Side-chain swaps in a minibinder against PerR

The surface covered by this binder ran across several helices and loops of PerR, the bacterial peroxide-responsive repressor, and mixed nonpolar patches with arginines and other polar groups. The binder was a small helical protein of 94 residues.

Target sequence: MTCEADAIHLLRQRGYRVTPQRALILRALRHANGHITAGEIARQVQEHFPTVDLSTVYRTLALLKELRLVTETDLGAGDARYEWAPEQPHHHLICTACGAIQVLEHGALATLQRTLDEQYGFDADLDHFAIFGRCRACRAGGGGNGRST

Starting binder: QFLPLSKKEEKILEKYAKKMRENANNIDKLVELLKEARKEIRKMPGIEASEEQKEFLFLTIMYVLEQILKQNHPEKFKGYDDEDYYDYLMERTQ

All structures and binding outcomes here came from computer predictions, and none was measured. Each swap was made on the best sequence so far, called the working design.

1. F56I changed a phenylalanine in the binder's third helix that lay against target A23, L24 and R27. Predicted affinity was retained, and the working design stayed the same. Isoleucine still reached A23 and R27, though not L24, which suggested that the aromatic ring was dispensable.

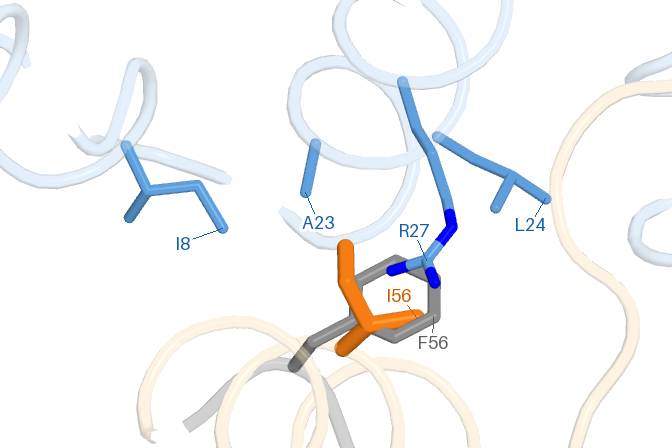
F56I beside target A23, L24 and R27, with the old side chain gray, the new one orange and target residues blue. Here and below, any dashes link polar atoms that lie close in one sampled model; the text goes by what most predictions agree on, which may be fewer bonds.

2. Y86I replaced a fourth-helix tyrosine that rested on the target loop of R17, V18 and T19. In this variant, predicted recognition was far poorer, and the swap was dropped. No reliable pose emerged, so it remained a guess that a short, branched side chain could not cover the loop as the ring had.

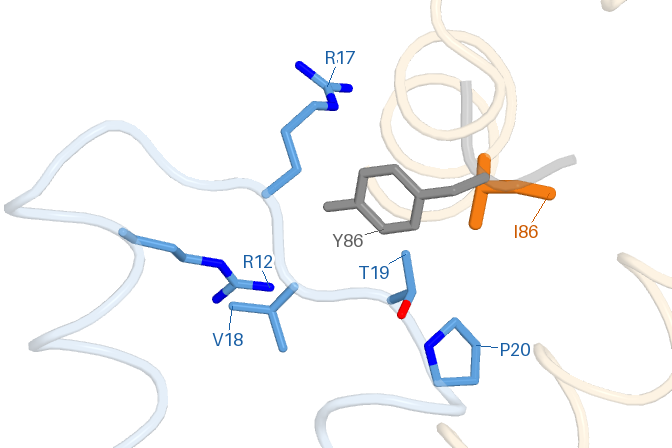
Y86I with target R17, V18 and T19.

3. E52D shortened a third-helix glutamate that touched target A5. When it was introduced, we saw steady binding in the prediction, and it was not kept. Aspartate preserved both the charge and the A5 contact, so length seemed to matter little here.

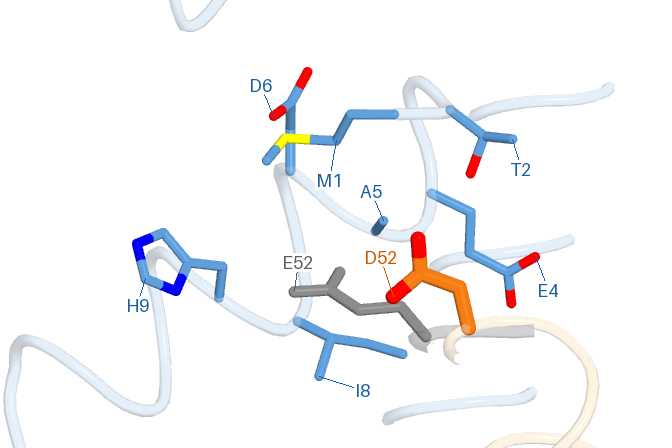
E52D near target A5, D6 and I8.

4. Q1S/N26D altered two binder loop positions: Q1 grazed target H48, while N26 had no lasting target contact. With both swaps in place, the binder was predicted to bind more tightly, and this became the working design. Neither new residue touched the target consistently, so the contacts explained nothing, and neither swap could be credited alone.

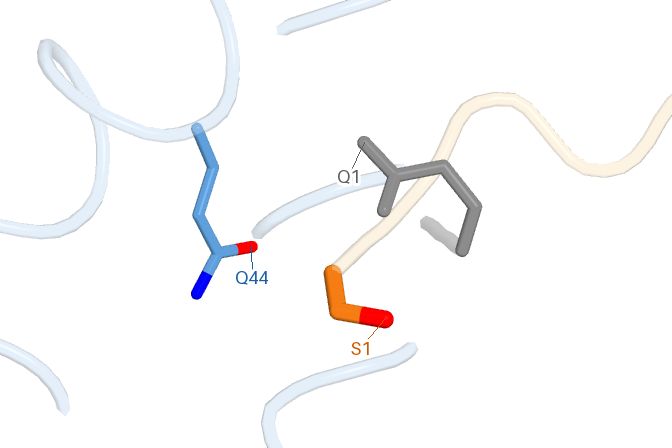
Q1S near target Q44, with the old binder laid onto the new pose.

5. E52Y/E83Y exchanged two acids for tyrosines. Binder E52 now sat near the like-charged target D6 and formed a salt bridge with R30, while E83, in the fourth helix, paired with target R17 and R22. Computed affinity diminished, and the pair was discarded. Y52 touched target I8, and Y83 lay against R17, T19 and R22, hydrogen-bonding to the last. These contacts probably failed to repay the lost salt bridges.

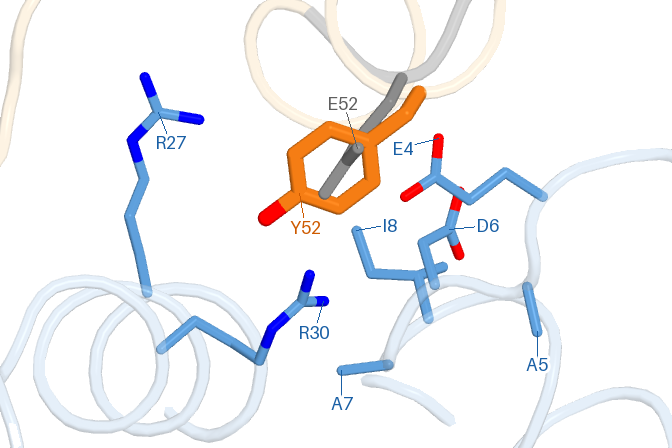
E52Y among target D6, I8, R27 and R30.

6. D82V removed a fourth-helix aspartate that hydrogen-bonded to target Q21. Modelled recognition in this variant was far poorer, so aspartate stayed. Valine still touched Q21, but its side chain could not hydrogen-bond, and binder Y63 lost its bond to the target T51 backbone. A nonpolar group probably made a poor partner for the glutamine's amide.

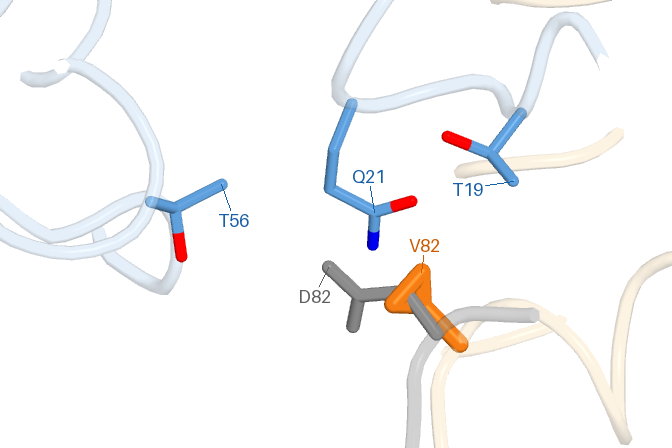
D82V with target T19, Q21 and T56.

7. F2I changed a residue in the binder's opening loop, whose ring leaned on target H48 in the working design. On introducing it, we saw tighter predicted binding, and it was carried forward. Isoleucine settled against target L24, A28, H31, Q44 and V45. Its compact, branched shape apparently suited this partly nonpolar patch between helices.

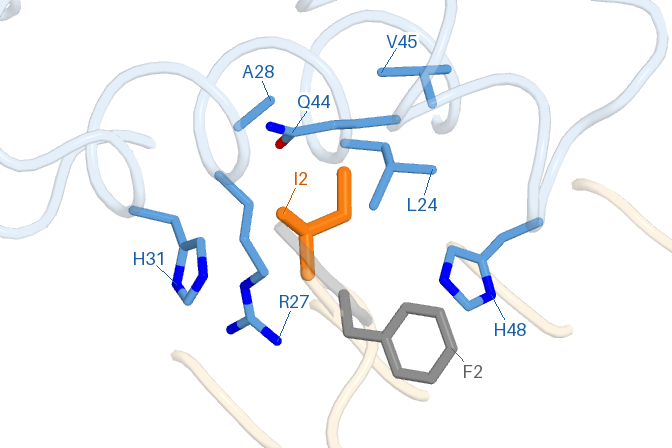
F2I among target L24, A28, H31, Q44, V45 and H48.

8. I2F/E52D put phenylalanine back in place of that isoleucine and shortened the acid paired with target R30. Once these were made, the binder was expected to bind more loosely, and neither was kept. F2 reached much of the same patch but missed V45, while D52 paired with target R27 instead. The earlier single swaps pointed to position 2 as the likelier cause, although E52D had been tested in another background.

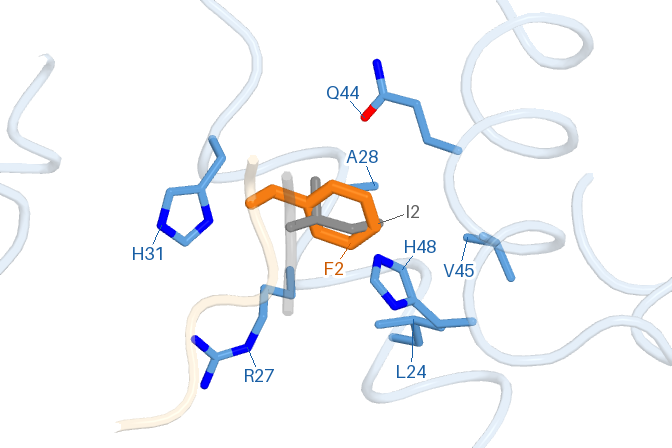
I2F near target L24, A28, V45 and H48, with the old binder laid onto the new pose.

9. L3Q/D82N replaced a loop leucine lying against target H48 and the aspartate bonded to target Q21. Predicted affinity fell sharply, and the working design stood. Binder Q3 only brushed target R27, and I2 lost touch with H31 and V45, yet N82 kept the hydrogen bond to Q21. Disturbed loop packing, the missing charge at 82, or both could have been responsible.

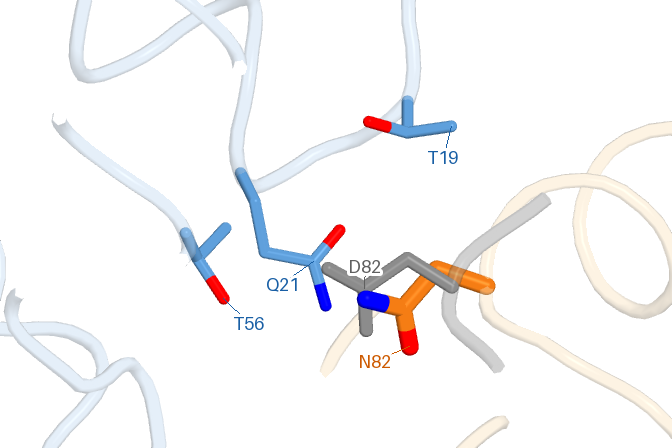
D82N with target T19, Q21 and T56.

10. P4D changed a loop proline that made only glancing contact with target R27. In this variant, computed recognition was better, and the swap joined the working design. Aspartate also scarcely touched R27, but the binder's L3 backbone gained a hydrogen bond to it, and E52 gained one to the target A7 backbone. Removing proline may have freed the loop to settle, perhaps helped by a negative charge near the arginine.

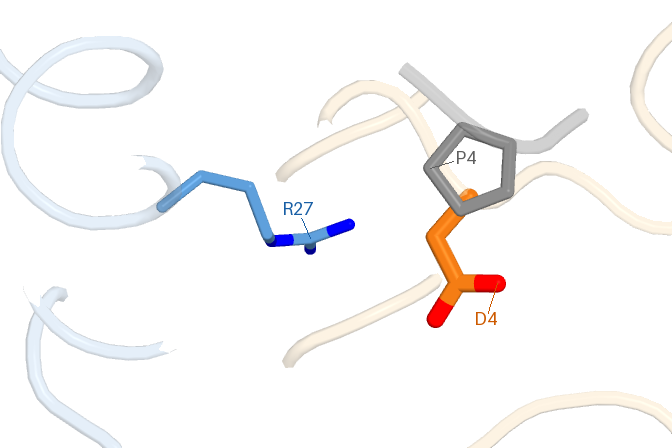
P4D beside target R27.

11. Y63W/E83D enlarged a third-helix tyrosine that touched target P20, F49 and P50 and hydrogen-bonded to T51, and shortened the acid bridging target R17 and R22. With these introduced, modelled binding held steady, and neither was adopted. W63 lost the T51 bonds but kept the packing and added Q21, while D83 retained the salt bridge to R22 alone. The broader ring may have offset the lost polar interactions.

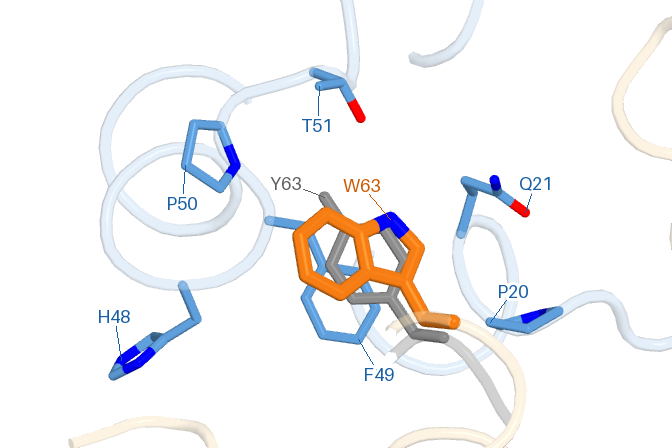
Y63W with target P20, Q21, F49, P50 and T51.

12. Y63W/Q67E combined the same tyrosine swap with a change one helical turn away, where glutamine hydrogen-bonded to target T51. Carrying both, the binder was predicted to bind as before, leaving the working design unchanged. W63 covered target P20, F49 and P50, and E67 still bonded to T51. Again, aromatic packing seemed able to serve without the tyrosine hydroxyl.

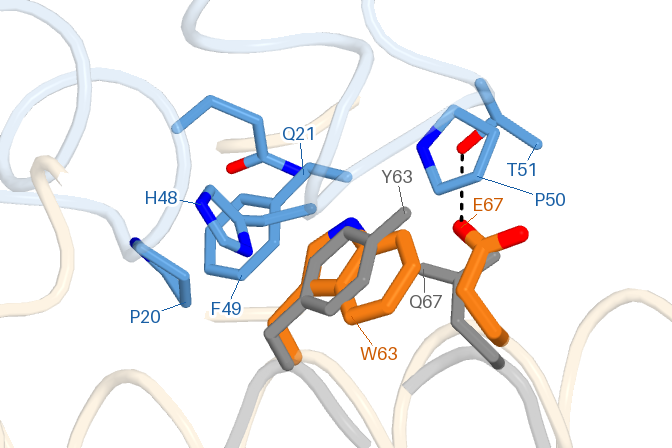
Y63W/Q67E near target P20, F49, P50 and T51.

13. D82L put leucine in place of the aspartate bonded to target Q21. Predicted affinity diminished against the working design, and the swap was set aside. Like valine, leucine touched Q21 without a hydrogen bond, supporting the inference that packing alone could not replace the carboxylate.

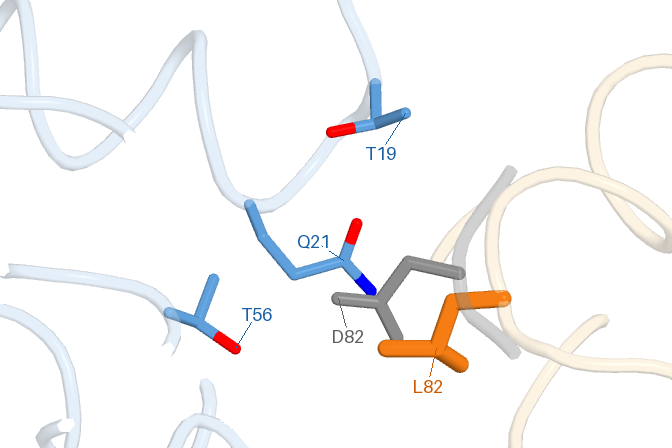
D82L with target T19, Q21 and T56.

14. S1I/Y63Q replaced the serine that by now hydrogen-bonded to target H48, and the tyrosine spanning target P20, F49, P50 and T51. Recognition in this variant was predicted to be poorer, and it was dropped. Binder I1 only grazed target H31. Q63 touched P20, L24 and F49 and bonded to Q21, but lost P50 and T51. The missing ring or the lost H48 bond could have accounted for the decline.

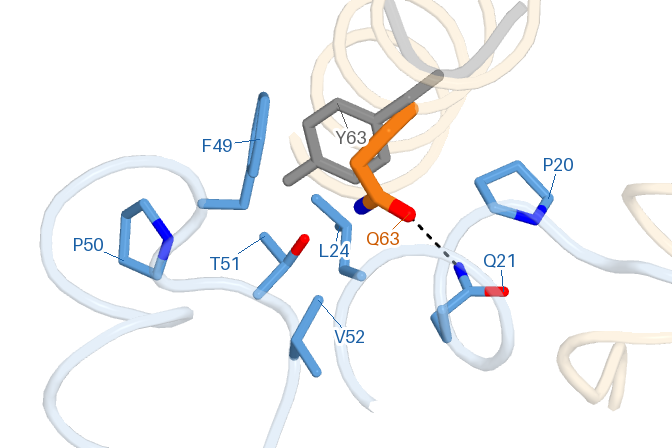
Y63Q among target P20, Q21, L24, F49 and T51.

15. S1N/F56L changed that same H48-bonded serine and the phenylalanine resting on target A23, L24 and R27. When both were introduced, we saw steady computed binding, and the working design remained. N1 made little contact with H48, and L56 kept A23 and R27. This suggested that the serine's bond was not essential and, once more, that an aliphatic side chain sufficed at 56.

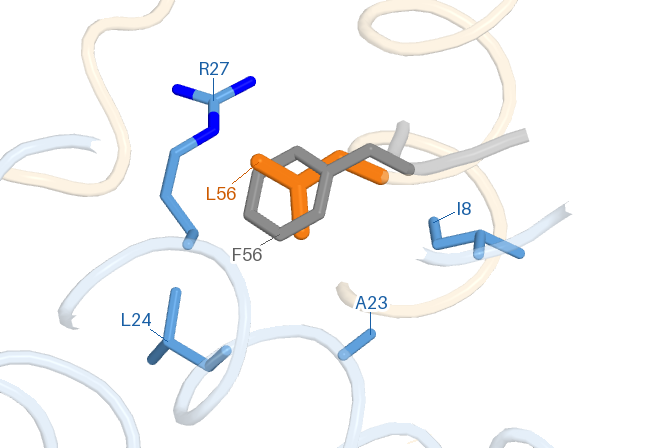
F56L beside target A23, L24 and R27.

16. D4F placed a ring where the loop aspartate had skimmed target R27. With this swap, the binder was expected to bind as before, and aspartate stayed. F4 lay against target R27 and H31 and bonded to R27 through its backbone, while binder I2 lost L24 and A28. Since such different residues performed alike, the earlier gain probably owed more to removing proline than to adding charge.

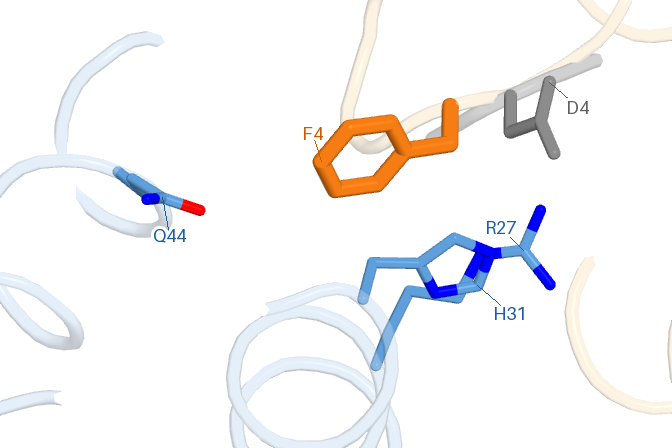
D4F with target R27, H31 and Q44.

The best overall was design 10, which carried Q1S/F2I/P4D/N26D. Its predicted binding was far better than that of the start, and its interface was modelled with confidence.

Final binder: SILDLSKKEEKILEKYAKKMRENANDIDKLVELLKEARKEIRKMPGIEASEEQKEFLFLTIMYVLEQILKQNHPEKFKGYDDEDYYDYLMERTQ

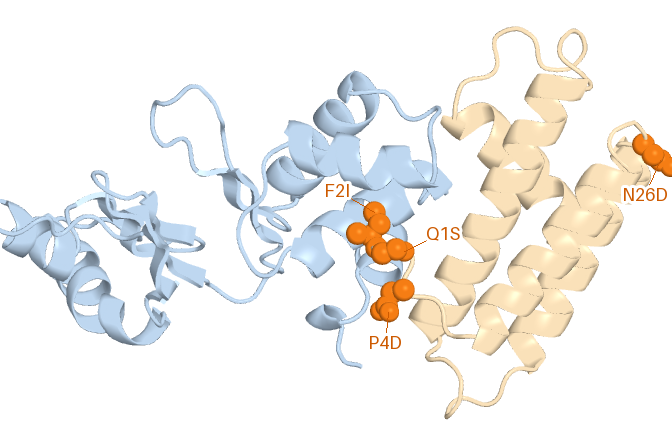
The final complex, with the target pale blue, the binder pale orange and side chains that differ from the start as orange spheres.

So what did this target want from a binder? In the opening loop, the predictions favored isoleucine at 2, against target L24, A28 and V45, with leucine retained at 3 and either aspartate or phenylalanine at 4. In the third helix, they accepted each hydrophobic residue tried at 56 and appeared to favor an aromatic at 63, over target P20, F49 and P50. In the fourth, they favored aspartate at 82, facing target Q21, and tyrosine at 86, along target R17 to T19. Acids at 52 and 83 seemed to suit the target's arginines, although they were only removed together. The clearest things to avoid were nonpolar residues at 82, isoleucine at 86 and proline at 4.